# Side-chain swaps in a nanobody against holo-[acyl-carrier-protein] synthase

A site where a helix lies beside exposed strands poses a mixed chemical problem: a binder must cover nonpolar surface while supplying hydrogen bonds to the polar groups it takes out of water. The target here is bacterial holo-[acyl-carrier-protein] synthase, and the binder is a nanobody (VHH). All structures and outcomes are computed rather than measured, so every effect on binding is a prediction.

Target sequence: MIDIRRIEKTLARHGERFTNRCFTEVERARSDRRAARAASYAKRFAAKEACSKALGTGLSHGVFWRDMGVVNLPGGKPTMQLSGGAATRLQQMTPAGMVCAIHLTITDDYPMAQAFVIIEALARS

Starting nanobody: QGQLVESGGGLVQPGGSLRLSCADAGSDLGLDLNAWYRQAPGKERELVARIEPSGSIYYADFVKGRFTISRDNAKSTLYLQMNSLKPEDTAMYYCARIEQRGAEFYAYWGQGTRVTVSA

Numbering runs sequentially along each chain and follows no antibody scheme. In the starting model, the nanobody's third binding loop (CDR3) pairs with the backbone of target Cys100 and Ile102 and reaches the helix at target Gln91. Framework residues and the other two loops gather around target Gly84, Thr88 and Gln92. Each round makes one swap in the nanobody and compares it with the working design, the best variant so far.

## Round 1: p.Ala103Thr

The CDR3 swap p.Ala103Thr is predicted to destabilize the complex and is dropped. Alanine rests against target Thr79 while its backbone hydrogen-bonds to that of target Ile102. The threonine variant cannot be placed reliably, possibly because a branched side chain crowds this close approach between backbones.

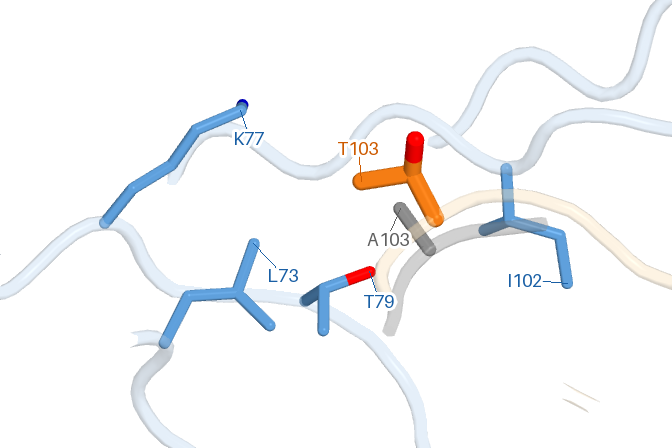
The p.Ala103Thr site, with the old side chain gray, the new one orange, and target residues including Thr79 and Ile102 blue. Throughout, dashed lines are the polar contacts of just the one model drawn; only those that persist from model to model count as bonds in the text.

## Round 2: p.Phe105His

With p.Phe105His in CDR3, computed binding goes down sharply. Phenylalanine lies among target Leu82, Leu90 and Ile102 and pairs its backbone with target Cys100. Histidine yields no dependable model of the complex. Its smaller, polar ring probably suits these aliphatic neighbors poorly, and phenylalanine stays.

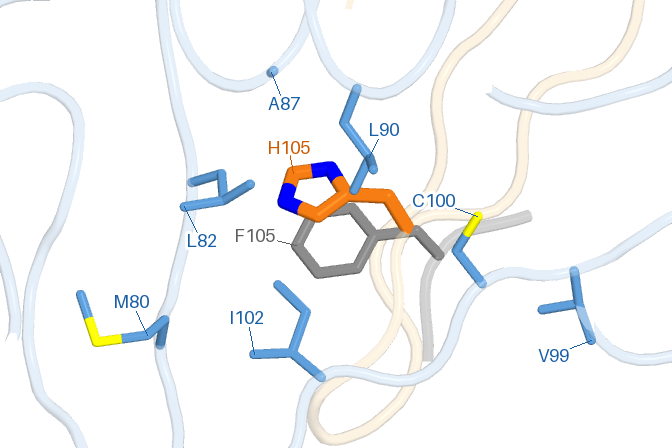
The p.Phe105His variant laid onto the earlier design's pose, near target Leu82, Leu90 and Ile102.

## Round 3: p.Ala96Gln

The p.Ala96Gln variant underperforms in silico and is set aside. Nanobody Ala96, at the base of CDR3, only grazes target Gln91, and with glutamine the binding arrangement becomes uncertain. So faint a contact does not explain the loss.

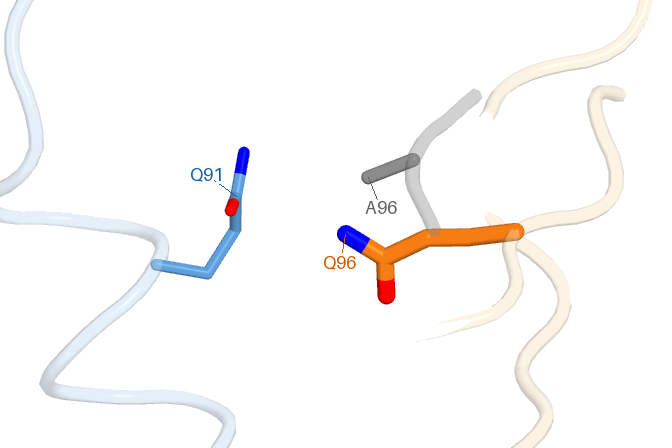
The p.Ala96Gln site with target Gln91.

## Round 4: p.Ala107Leu

The calculation strongly disfavors p.Ala107Leu. This CDR3 alanine fits against target Gln91 and Thr94, whereas the leucine variant finds no convincing placement. The space probably accommodates a methyl group and little more, so alanine is retained.

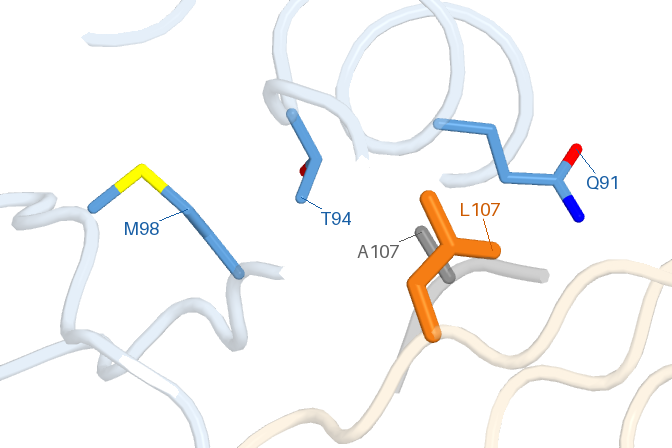
The p.Ala107Leu site with target Gln91, Thr94 and Met98.

## Round 5: p.Tyr106Met

A large drop in computed binding follows p.Tyr106Met, which is not kept. The CDR3 tyrosine lies against target Val99, and with methionine the complex is no longer modeled with confidence. A flexible chain may be a poor substitute for a flat, rigid ring.

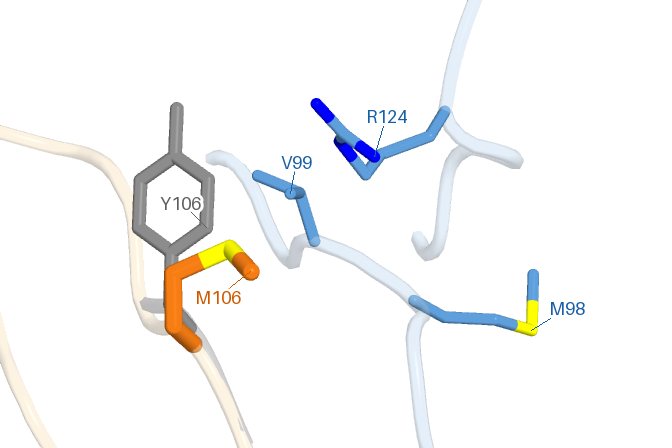
The p.Tyr106Met site with target Met98, Val99 and Arg124.

## Round 6: p.Tyr106Phe

The swap p.Tyr106Phe leaves computed binding essentially unchanged. Phenylalanine meets target Val99 just as tyrosine does. Taken with the methionine result, this suggests that the ring matters and the hydroxyl is dispensable. The working design keeps tyrosine.

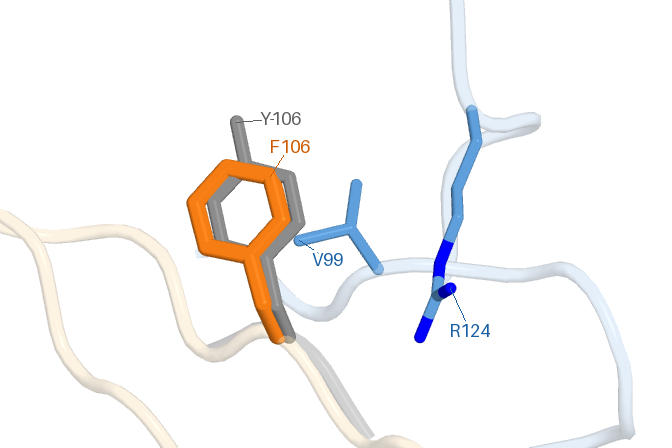
The p.Tyr106Phe site with target Val99 and Arg124.

## Round 7: p.Ile98Leu

In CDR3, p.Ile98Leu is predicted to stabilize the complex and enters the working design. Leucine keeps isoleucine's contacts with target Ala87 and Gln91 and adds a hydrogen bond from its backbone to Gln91. Elsewhere, nanobody Tyr106 now reaches target Arg124, and nanobody Trp109 reaches target Ala96. Moving the side-chain branch away from the backbone may let the loop settle more comfortably.

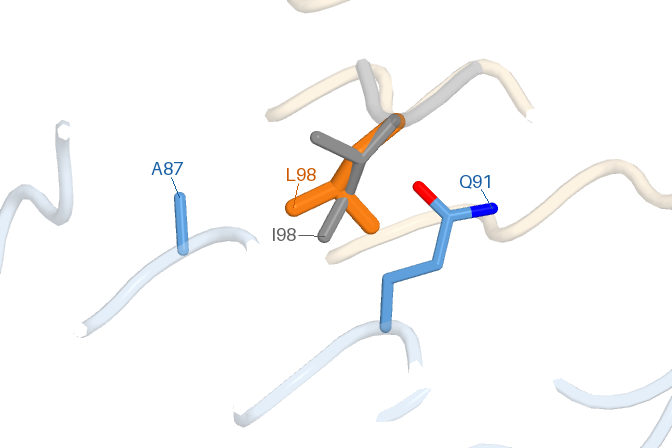
The p.Ile98Leu site with target Ala87 and Gln91.

## Round 8: p.Phe105Tyr

The p.Phe105Tyr variant underperforms by a wide margin in silico and is dropped. Phenylalanine touches target Leu82, Leu90, Cys100 and Ile102, while tyrosine gives no trustworthy placement. A likely cost is burying a hydroxyl among nonpolar groups that cannot replace its hydrogen bonds to water.

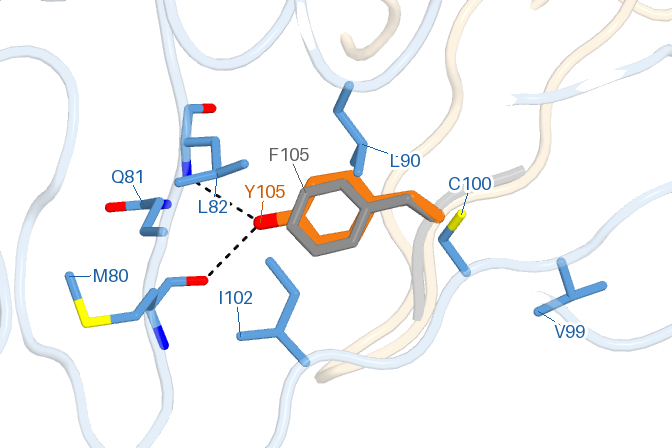
The p.Phe105Tyr site with target Leu82, Leu90, Cys100 and Ile102.

## Round 9: p.Arg50His

Computed binding goes down steeply with p.Arg50His in CDR2, so arginine stays. Both side chains contact target Gly84 and Thr88, but the variant loses the hydrogen bond from the backbone of nanobody Tyr108 to target Gln91. The local contacts do not explain so large an effect, although the shorter side chain may alter how the nanobody sits.

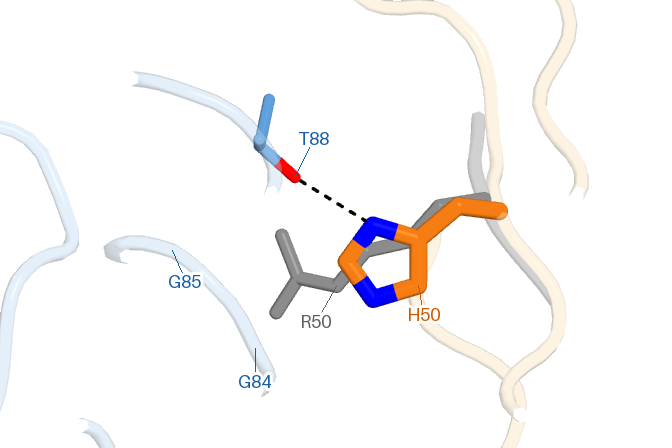
The p.Arg50His site with target Gly84, Gly85 and Thr88.

## Round 10: p.Glu52Arg

The CDR2 swap p.Glu52Arg is heavily disfavored by the calculation and is discarded. In the working design, glutamate hydrogen-bonds to the backbone of target Gly84. With arginine, no reliable complex emerges. Arginine is longer, oppositely charged and a hydrogen-bond donor, so it presumably cannot take over the carboxylate's role as an acceptor.

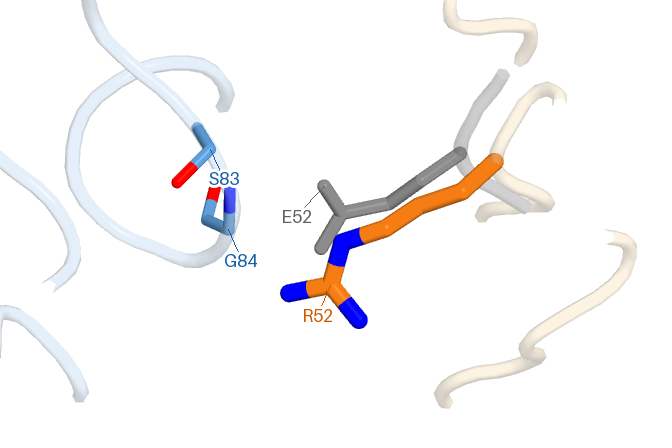
The p.Glu52Arg site with target Ser83 and Gly84.

## Round 11: p.Gln100Ile

The swap p.Gln100Ile is predicted to destabilize the complex greatly and is not adopted. This CDR3 glutamine hydrogen-bonds to the backbone of target Met80 and Leu82 and lies along target Gln81. Isoleucine merely brushes Leu82, and the bond from nanobody Glu52 to target Gly84 also disappears. The exposed backbone appears to need a polar partner, which a hydrocarbon cannot provide.

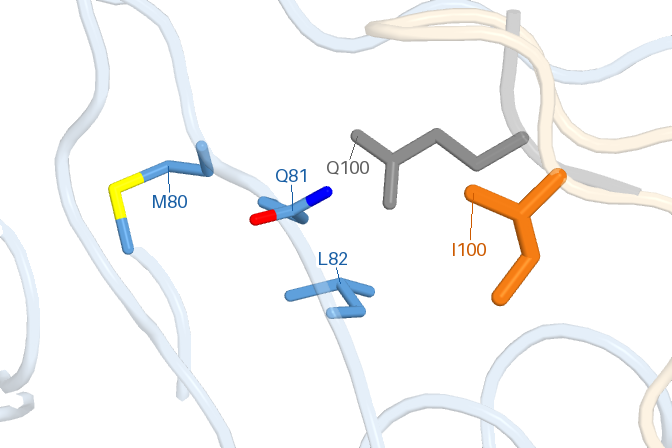
The p.Gln100Ile site with target Met80, Gln81 and Leu82.

## Round 12: p.Glu52Ile

With p.Glu52Ile, the nanobody underperforms in silico, and glutamate remains. The hydrogen bond to target Gly84 gives way to a marginal touch, and a new contact between nanobody Leu33 and target Ala87 does not compensate. As with arginine, losing the acceptor is a plausible cause.

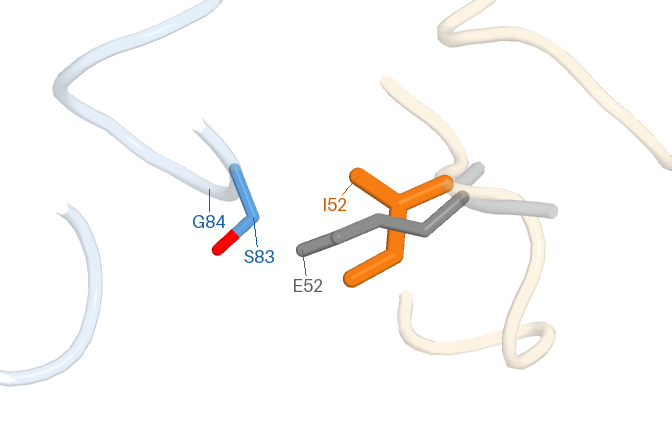
The p.Glu52Ile site with target Ser83 and Gly84.

## Round 13: p.Arg50Leu

The calculation strongly disfavors p.Arg50Leu, and the working design is unchanged. Arginine spans target Gly84 and Thr88, whereas the leucine variant has no well-defined bound position. Nonpolar bulk alone seems unable to replace arginine's reach and polar tip.

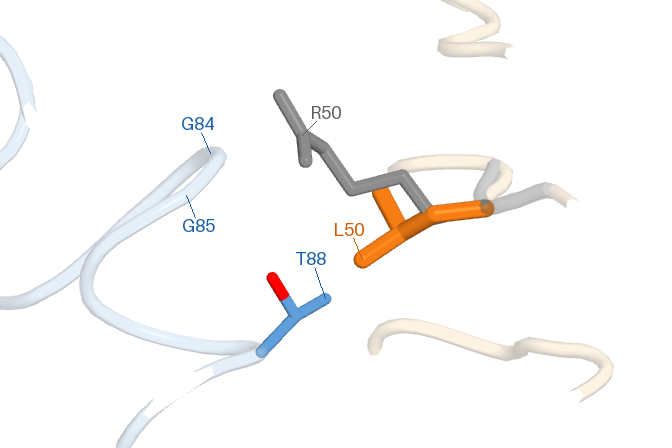
The p.Arg50Leu variant laid onto the earlier design's pose, near target Gly84, Gly85 and Thr88.

## Round 14: p.Glu104Leu

Computed binding goes up with p.Glu104Leu, which is carried forward. The CDR3 glutamate only skims target Val99, Cys100 and Ala101, while leucine sits firmly against Ala101. Leucine probably covers that methyl group without the cost of drawing a charge out of water.

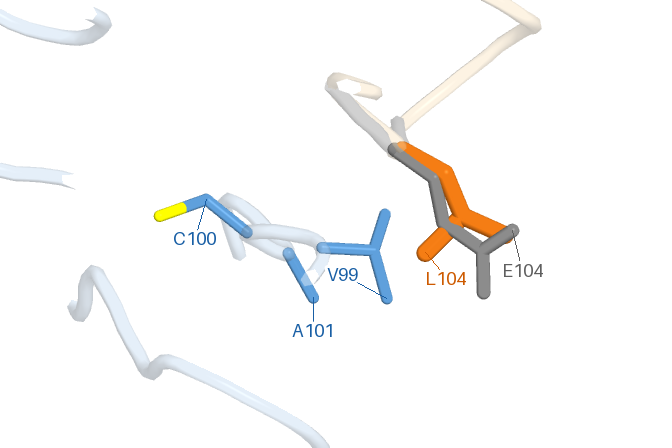
The p.Glu104Leu site with target Val99, Cys100 and Ala101.

## Round 15: p.Leu98Ser

The p.Leu98Ser variant outperforms the working design in silico and replaces it. Leucine contacts target Ala87 and Gln91, whereas serine keeps only a light touch on Gln91. Nanobody Phe105 shifts toward target Ala87, leaving target Leu82 and Ile102. Nanobody Tyr37 gains contact with target Gln91, and nanobody Ala103 regains target Thr79. The benefit may come from the room that a small, unbranched residue gives its neighbors.

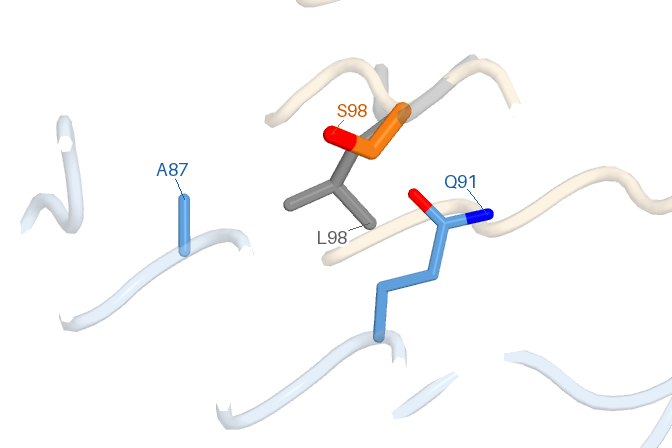
The p.Leu98Ser site with target Ala87 and Gln91.

## Round 16: p.Phe105Tyr

Repeated with nanobody Ser98 and Leu104 in place, p.Phe105Tyr is again predicted to destabilize the complex severely and is dropped. Phenylalanine now lies against target Ala87, Leu90 and Gln91, still pairing its backbone with target Cys100. Tyrosine leaves the binding mode unresolved, suggesting that the shifted ring has no better place for a hydroxyl.

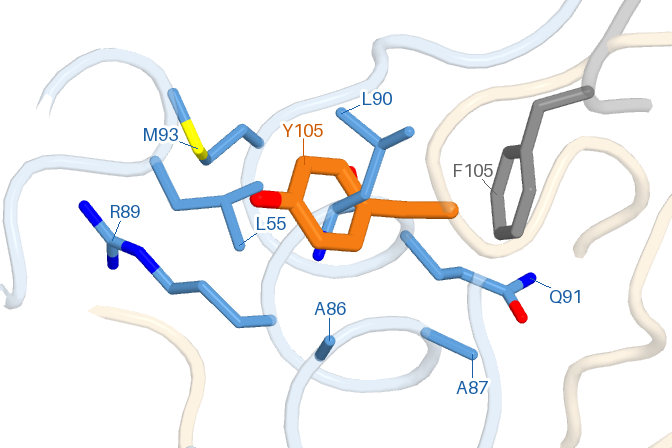
The p.Phe105Tyr variant laid onto the earlier design's pose, near target Ala87, Leu90 and Gln91.

## Round 17: p.Leu104Gly

After p.Leu104Gly, computed binding goes down sharply, so leucine is kept. Glycine makes no lasting contact in place of leucine's with target Ala101, and nanobody Ala103 loses target Thr79. Besides removing nonpolar surface, glycine may loosen the segment that pairs with the target strand.

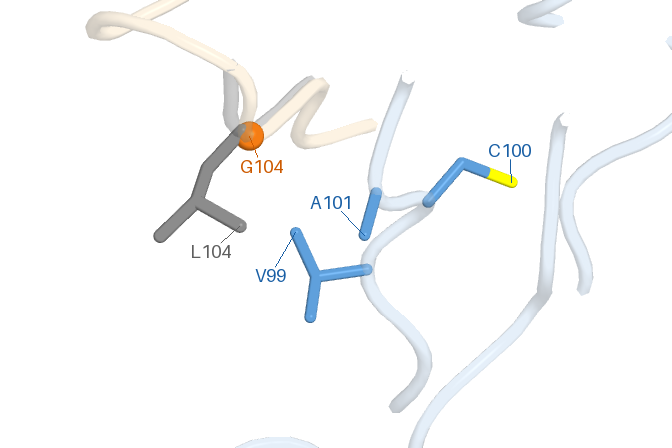
The p.Leu104Gly site with target Val99, Cys100 and Ala101.

## Round 18: p.Arg50Lys

The swap p.Arg50Lys is disfavored by the calculation and is not retained. Arginine by now hydrogen-bonds to target Thr88 as well as lying against it and Gly84, and lysine keeps only the hydrogen bond. Nanobody Leu33 gains contact with target Ala87 and nanobody Ser98 bonds to target Gln91, but nanobody Ala107 loses its contact with Gln91. Positive charge seems insufficient without arginine's broad guanidinium group.

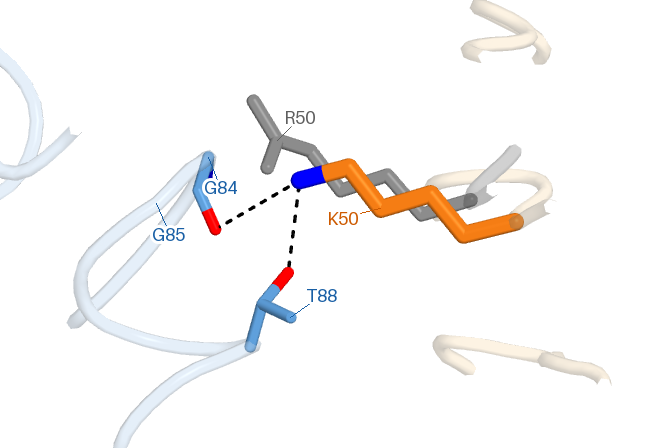
The p.Arg50Lys site with target Gly84, Gly85 and Thr88.

## The design with p.Ile98Ser and p.Glu104Leu

The best variant overall comes from round 15 and differs from the start by p.Ile98Ser, reached through leucine, and p.Glu104Leu. It far outperforms the starting nanobody in silico, and its interface is modeled with confidence.

Final nanobody: QGQLVESGGGLVQPGGSLRLSCADAGSDLGLDLNAWYRQAPGKERELVARIEPSGSIYYADFVKGRFTISRDNAKSTLYLQMNSLKPEDTAMYYCARSEQRGALFYAYWGQGTRVTVSA

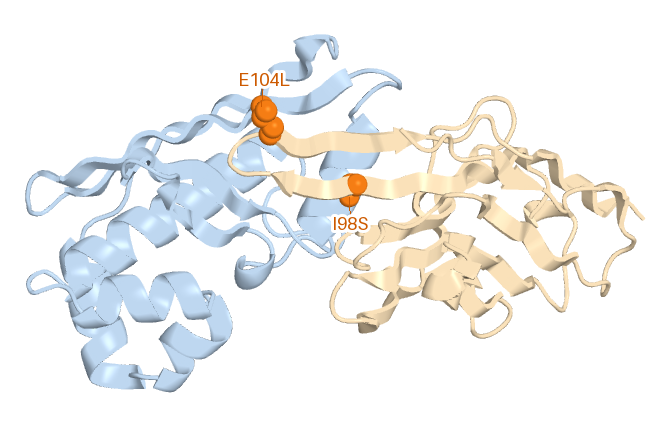
The whole final complex, with the target pale blue, the nanobody pale orange, and the side chains from p.Ile98Ser and p.Glu104Leu as orange spheres.

## What the predictions favor at this site

Along target Val99 to Ile102, the predictions favor a CDR3 that pairs backbone with backbone and presents largely nonpolar side chains. In the nanobody, that means a small Ala103, an aliphatic Leu104, phenylalanine at 105 reaching target Leu90, and either tyrosine or phenylalanine at 106. Beside target Gln91, small residues fare best at nanobody positions 96, 98 and 107.

Exposed target backbone is best met by polar partners: nanobody Gln100 for target Met80 and Leu82, and nanobody Glu52 for target Gly84. Arginine is preferred at nanobody position 50, against target Gly84 and Thr88. Nanobody Leu33, Tyr37, Arg45, Leu47, Arg97, Tyr108 and Trp109 also engage the helix, but their preferences are untested.

The calculations argue against a polar ring at nanobody position 105, loss of the ring at 106, glycine at 104, extra bulk at 96, 103 or 107, shorter replacements at 50, and removal of the hydrogen-bonding groups of Glu52 or Gln100.